User: What is the target, and where does the binder sit?

Expert: It is a DUF4327 domain-containing protein from Geminocystis, possibly just one domain of it. The binder, a nanobody, sits on a mostly helical site.

User: The target sequence is: MPTKQVIHPMVKLQQKVSSLVNSQIIQPNDSIGKVALLFGNEWSFLKSELLAFGFSMQDPVSDLLVVEKWDE

The starting nanobody is: QVQLQESGGGLVQAGGSLRLSCAASGSLDSVFLEGWYRQAPGKQRELVAVIIEDIILQADSVKGRFTISRDNAKNTVYLQMDSLRPEDTAVYYCNAFFEEGLNTPYWGQGTQVTVSS

The predicted pose of the binder on its target:
């Protein structure tokens, strides 16, 4: 039953980015690429997943935060 | 449940130093973000310095004067404030987000810092 308790990595990314917006560290209109400095070694994986989903690094953080489904 | 308690505030002359402490207690898990914000009377709360995993960010107005650090054994975050100025006068709040509750910010009740000229 390995999938029932696993939080999707992109949902976790959304939660972390939301906390950065709430903390006024980044703004909703900042580019997704700006958050790269804050995720260090994890960023290459996260970037590839975002690109595969159809994001560009110039898209605003707010577009990332409104995604409701990451499967498929 | 997590509780944050600030200490170390007070009255100090311009050019002086203070060290603020924020001790975390309760059911602690992995921290994602923790740090210090401040609010002067009539102003909005602003970031002072935060630790995000391994990265430190500071407001430009405090760079070179304030140092944030963490003691993991004590679950305590410190703000060393040097070369204090009257414009640093504010209530200082500590803040934390934890990995298992990233939608729930934790805030301390604040500690007053007053810098006299």

Which residues form the site?

Expert: The target's helices supply Lys12, Gln15, Lys16, Ser19, Leu20, Ser23 and Leu38, and a loop adds Gln24 and Ile25. Numbering runs sequentially along each chain, without an antibody scheme. All structures and outcomes here are computed, not measured. Each trial edits the nanobody and is compared with the parent, the best design so far.

User: Give me a call on phenylalanine 97 to valine: keep, cut, or indifferent? This CDR3 residue rests against the target's Ser19.

Expert: Keep; predicted binding improves greatly, making this the parent. Val97 only grazes Ser19, so added contact is not the explanation. The ring may have crowded the helix.

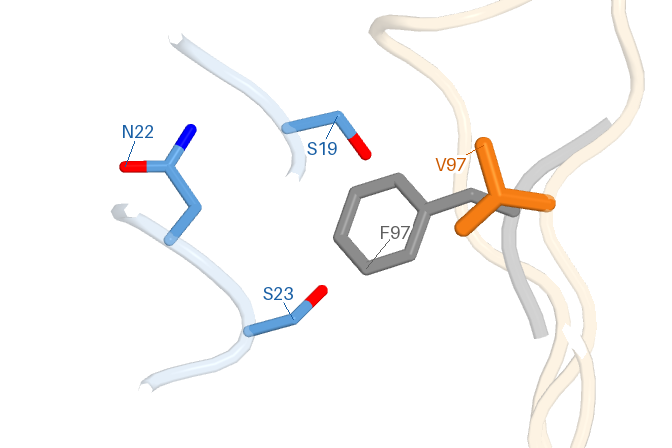
Phenylalanine 97 to valine by target Ser19, Asn22 and Ser23, with the old side chain gray, the new orange and target residues blue. Here and below, any dashes link polar atoms that lie close in one sampled model; a bond that most other predictions lack is treated as absent in the text.

User: Suppose we introduce leucine 102 to lysine, where CDR3 lies against target Lys12, Gln15 and Lys16. What happens to binding?

Expert: Predicted binding decreases sharply, and no reliable pose emerges. Leucine can cover the lysines' greasy stems, whereas another positive charge probably repels their tips. The parent stands.

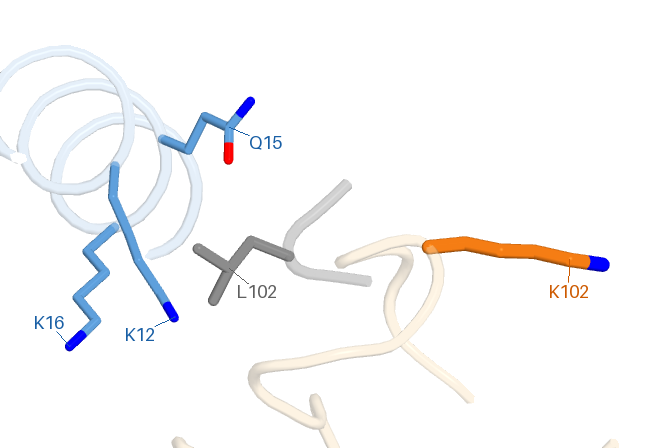
Leucine 102 to lysine, overlaid on the earlier pose, with target Lys12, Gln15 and Lys16.

User: Briefly: glutamate 99 to aspartate and binding? This CDR3 acid forms salt bridges with target Lys12 and Lys16.

Expert: No real effect is predicted, so Glu99 stays. The shorter Asp99 gives up the bridges and has a backbone hydrogen bond to Lys12, suggesting the bridges are dispensable.

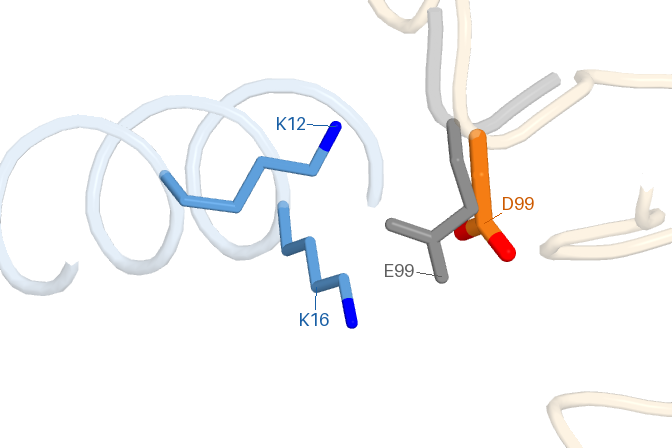
Glutamate 99 to aspartate, with target Lys12 and Lys16.

User: Your call on phenylalanine 32 to glutamine, in CDR1? The ring contacts target Lys16, Ser19 and Leu20.

Expert: Cut; modelled binding worsens greatly, with no trustworthy placement. A polar amide probably cannot replace the ring's broad cover over Leu20 and the stem of Lys16.

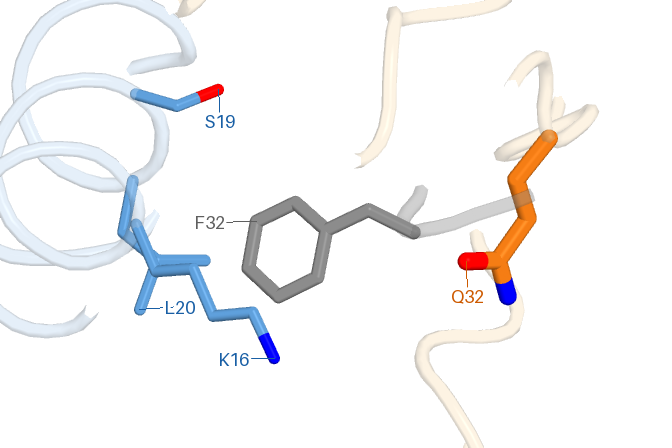
Phenylalanine 32 to glutamine, superimposed on the earlier pose, with target Lys16, Ser19 and Leu20.

User: What happens with phenylalanine 32 to arginine plus isoleucine 55 to arginine? The ring covers that same patch, and Ile55 in CDR2 touches target Leu38.

Expert: Predicted binding drops steeply and the pose becomes uncertain, so neither is kept. Both put charge against nonpolar surface, and Arg32 may also repel Lys16, but their effects cannot be separated.

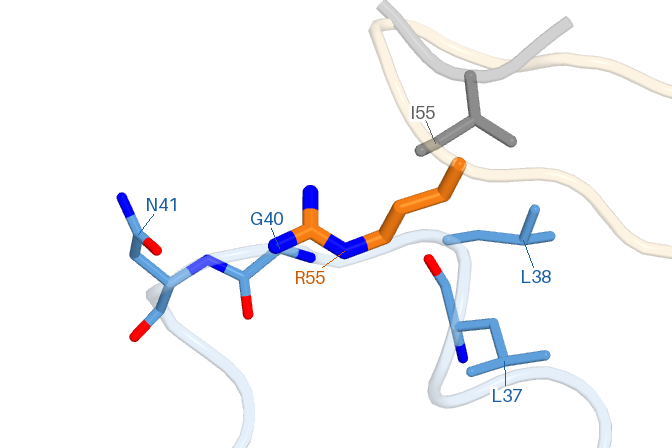
Isoleucine 55 to arginine, with target Leu37, Leu38, Gly40 and Asn41.

User: Briefly: leucine 57 to valine? This CDR2 residue just brushes target Ile25 and Leu38.

Expert: No appreciable effect on predicted binding; the parent stays. Val57 settles against Ile25, as does the nanobody's Leu47. This seems to be an edge position where either aliphatic side chain serves.

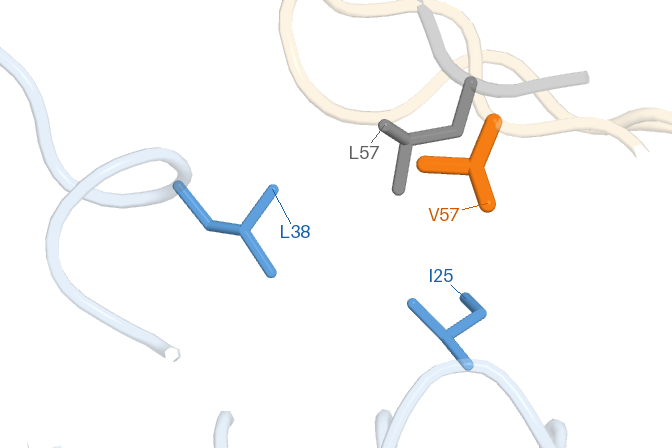
Leucine 57 to valine, with target Ile25 and Leu38.

User: Keep, cut, or indifferent on isoleucine 55 to leucine, at the contact with target Leu38?

Expert: Indifferent; computed binding is flat, so Ile55 remains. Leu55 reaches target Leu37 as well as Leu38, while the nanobody's Ile52 loses target Leu20. The gain and loss may cancel.

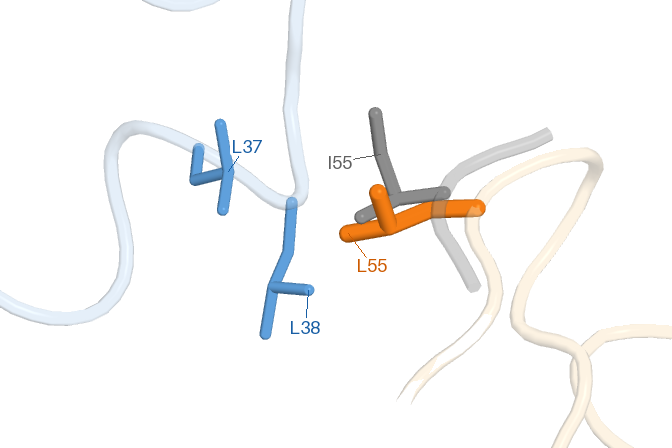
Isoleucine 55 to leucine, with target Leu37 and Leu38.

User: Suppose we pair phenylalanine 32 to asparagine with leucine 33 to glutamate. In CDR1, Phe32 covers target Lys16, Ser19 and Leu20, and Leu33 meets Ser23 and Ile25.

Expert: Expected binding decreases greatly, with no dependable pose, and both are dropped. Polar groups probably suit the Leu20 and Ile25 patch poorly. Losing the ring could be enough, so this says little about Glu33 alone.

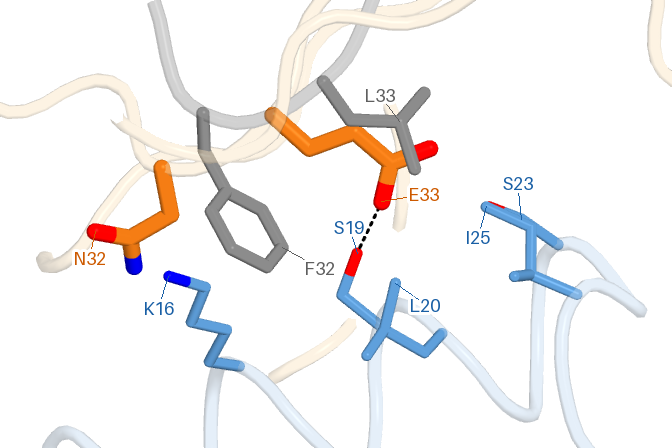
Phenylalanine 32 to asparagine and leucine 33 to glutamate, with target Lys16, Ser19, Leu20, Ser23 and Ile25.

User: Briefly: leucine 102 to methionine, against target Lys12, Gln15 and Lys16?

Expert: It impairs predicted binding, so leucine stays. Met102 retains Gln15 and Lys16 and adds a backbone hydrogen bond to Ser19, but leaves Lys12. The nanobody's Glu99 also loses its bridge to Lys16. Leucine's branched shape seems to matter beyond being greasy.

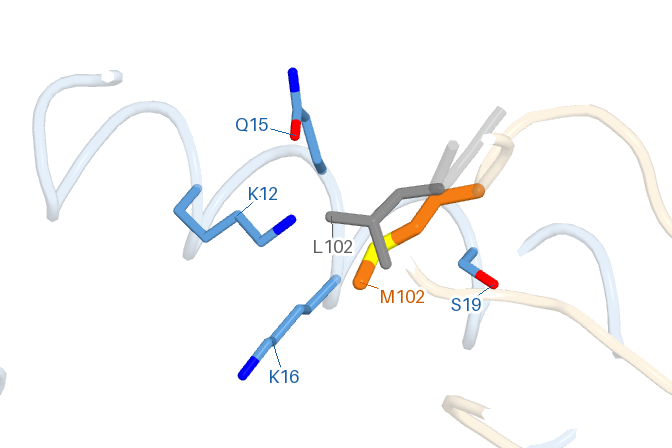
Leucine 102 to methionine, with target Lys12, Gln15, Lys16 and Ser19.

User: Give me a call on glutamate 100 to tryptophan. This CDR3 residue leans on target Lys4 and forms a salt bridge with it.

Expert: Indifferent; predicted binding is flat, and the parent is unchanged. Trp100 finds no lasting contact. The Lys4 bridge is peripheral and probably worth little, as exposed bridges often are.

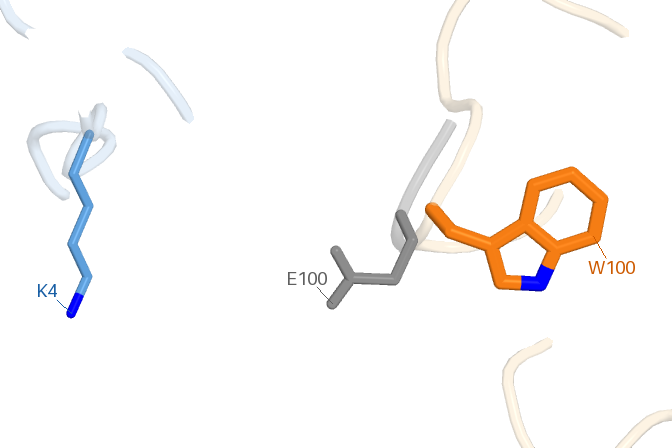
Glutamate 100 to tryptophan, with target Lys4.

User: What happens with phenylalanine 32 to tryptophan and glutamate 53 to aspartate? Phe32 covers target Lys16, Ser19 and Leu20, while Glu53 in CDR2 bridges to Lys16.

Expert: Modelled binding stays put, so neither is adopted. Trp32 covers the same residues, and Asp53 has no persistent partner. The nanobody's Arg45 gains a backbone hydrogen bond to target Gln24, while its Ile52 loses Leu20. Given the polar replacements tried earlier, an aromatic at 32 appears to be what counts.

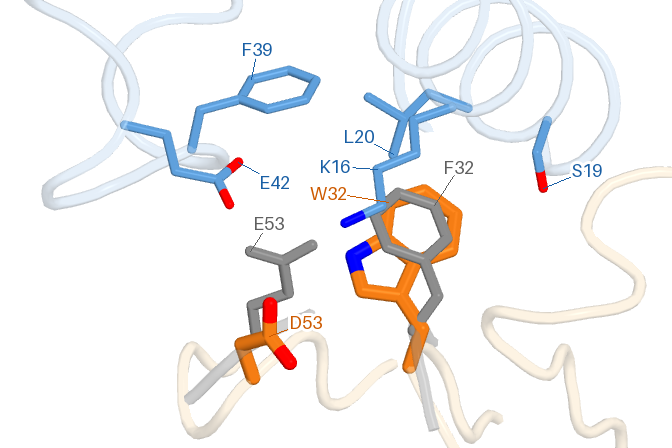
Phenylalanine 32 to tryptophan and glutamate 53 to aspartate, with target Lys16, Ser19, Leu20, Phe39 and Glu42.

User: Briefly: leucine 33 to isoleucine, where it touches target Ser23 and Ile25?

Expert: It improves predicted binding and becomes the parent. Ile33 keeps Ile25 and trades Ser23 for Ser19 and Leu20, while the nanobody's Leu47 picks up Ile25. Branching nearer the backbone likely fits this hydrophobic patch more snugly.

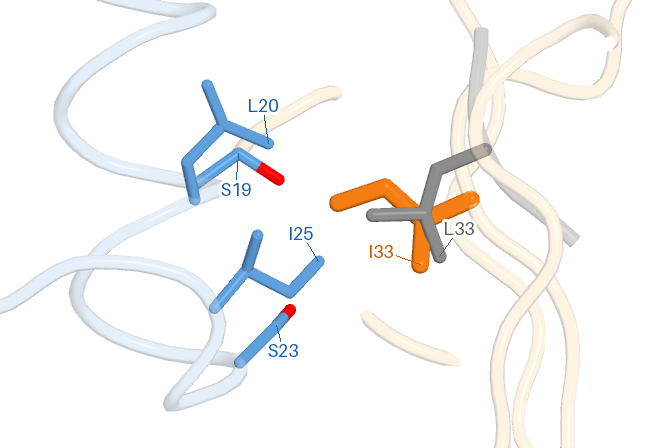
Leucine 33 to isoleucine, with target Ser19, Leu20, Ser23 and Ile25.

User: Your call on asparagine 103 to leucine? This CDR3 residue has no consistent target contact.

Expert: Cut; computed binding worsens. Leu103 reaches target Gln15 and Lys16, but the nanobody's Leu102 loses Lys12, Glu99 loses its backbone hydrogen bond there, and Ile52 loses Leu20. The new contact seems to displace better ones.

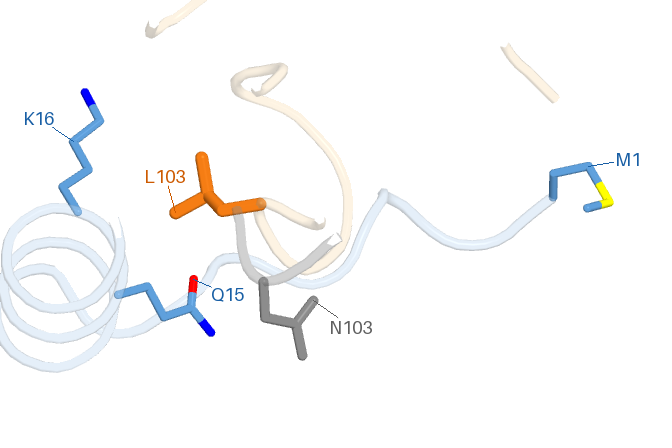
Asparagine 103 to leucine, with target Met1, Gln15 and Lys16.

User: Suppose we introduce isoleucine 52 to valine with valine 97 to alanine. Ile52 in CDR2 contacts target Leu20 and Ile25; Val97 skims Ser19 and Ser23.

Expert: Predicted binding decreases, so the parent stands. Val52 holds only Leu20, and Ala97 skims only Ser23. The nanobody's Ile33 and Asn95 gain contact with target Ser23, and its Pro105 with Asn22, but Glu99 loses its backbone hydrogen bond to Lys12. Trimming both side chains may shift the nanobody; neither can be blamed alone.

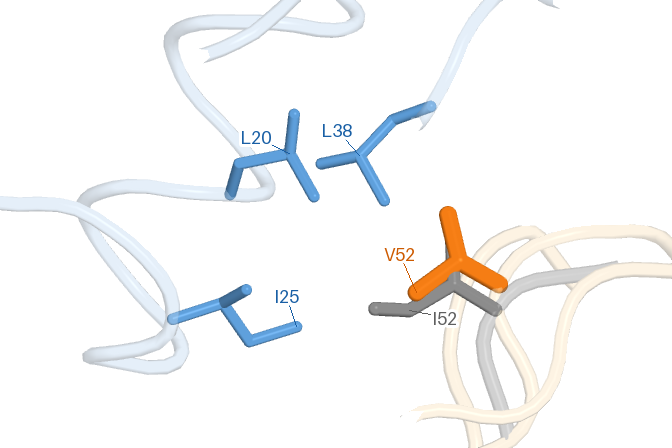
Isoleucine 52 to valine, with target Leu20, Ile25 and Leu38.

User: Briefly: glycine 101 to phenylalanine plus leucine 102 to tyrosine? In CDR3, Gly101 has no stable contact, and Leu102 spans target Lys12, Gln15, Lys16 and Ser19.

Expert: The pair impairs expected binding and is dropped. Phe101 finds no regular partner. Tyr102 rests on Gln15 and makes a backbone hydrogen bond to Ser19, but leaves the lysines. The nanobody's Glu99 also lets go of Lys12. Either tyrosine's bulk or the loss of glycine's flexibility could be responsible.

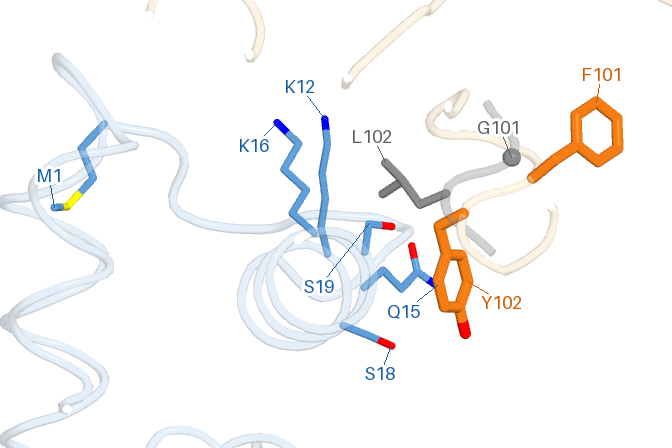
Glycine 101 to phenylalanine and leucine 102 to tyrosine, with target Met1, Lys12, Gln15, Lys16, Ser18 and Ser19.

User: Keep, cut, or indifferent on isoleucine 52 to valine with aspartate 54 to glycine? Ile52 touches target Leu20 and Ile25; its CDR2 neighbor Asp54 holds no steady contact.

Expert: Keep; predicted binding improves, giving a new parent. Val52 now meets Ile25 and Leu38, while Gly54 has no lasting contact. Glycine may relax the loop and let valine reseat, but neither edit is tested alone, and Val52 also appeared in a pair that fared worse.

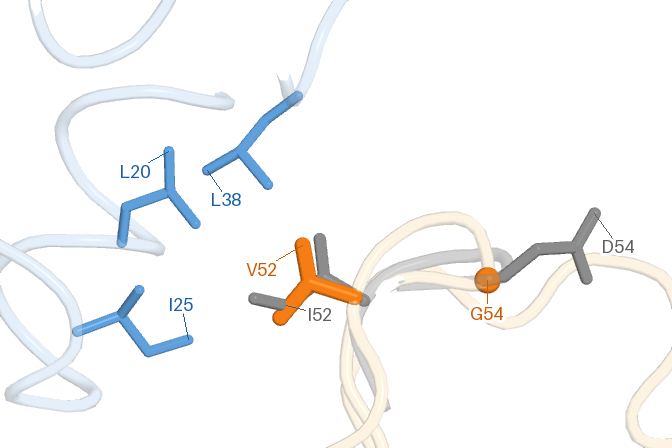
Isoleucine 52 to valine and aspartate 54 to glycine, with target Leu20, Ile25 and Leu38.

User: Which design is best overall?

Expert: That latest parent, carrying Ile33, Val52, Gly54 and Val97. It is predicted to bind far better than the start, with a confidently modelled interface.

Its sequence is: QVQLQESGGGLVQAGGSLRLSCAASGSLDSVFIEGWYRQAPGKQRELVAVIVEGIILQADSVKGRFTISRDNAKNTVYLQMDSLRPEDTAVYYCNAVFEEGLNTPYWGQGTQVTVSS

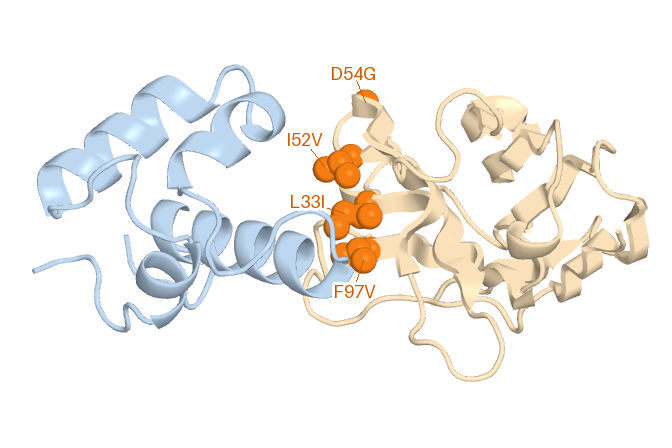
The final complex, with the target pale blue, the nanobody pale orange and side chains that differ from the start as orange spheres.

User: What does this target want from a binder?

Expert: The predictions favor nonpolar cover of the target's Leu20, Ile25, Leu38 and lysine stems. On the nanobody, that means an aromatic at 32, isoleucine at 33, and leucine at 102 against target Lys12, Gln15 and Lys16. They also favor valine over phenylalanine at 97, Val52 together with Gly54, and isoleucine or leucine at 55. The nanobody's Tyr37, Arg45, Leu47 and Val50 engage the target's Ser23 to Ile25 stretch, though none is varied.

Individual salt bridges appear to matter less, while designs that loosen CDR3's overall hold on Lys12 tend to fare worse. The predictions argue against polar or charged residues at 32, lysine or methionine at 102, and extra CDR3 bulk that gains contacts at the expense of existing ones.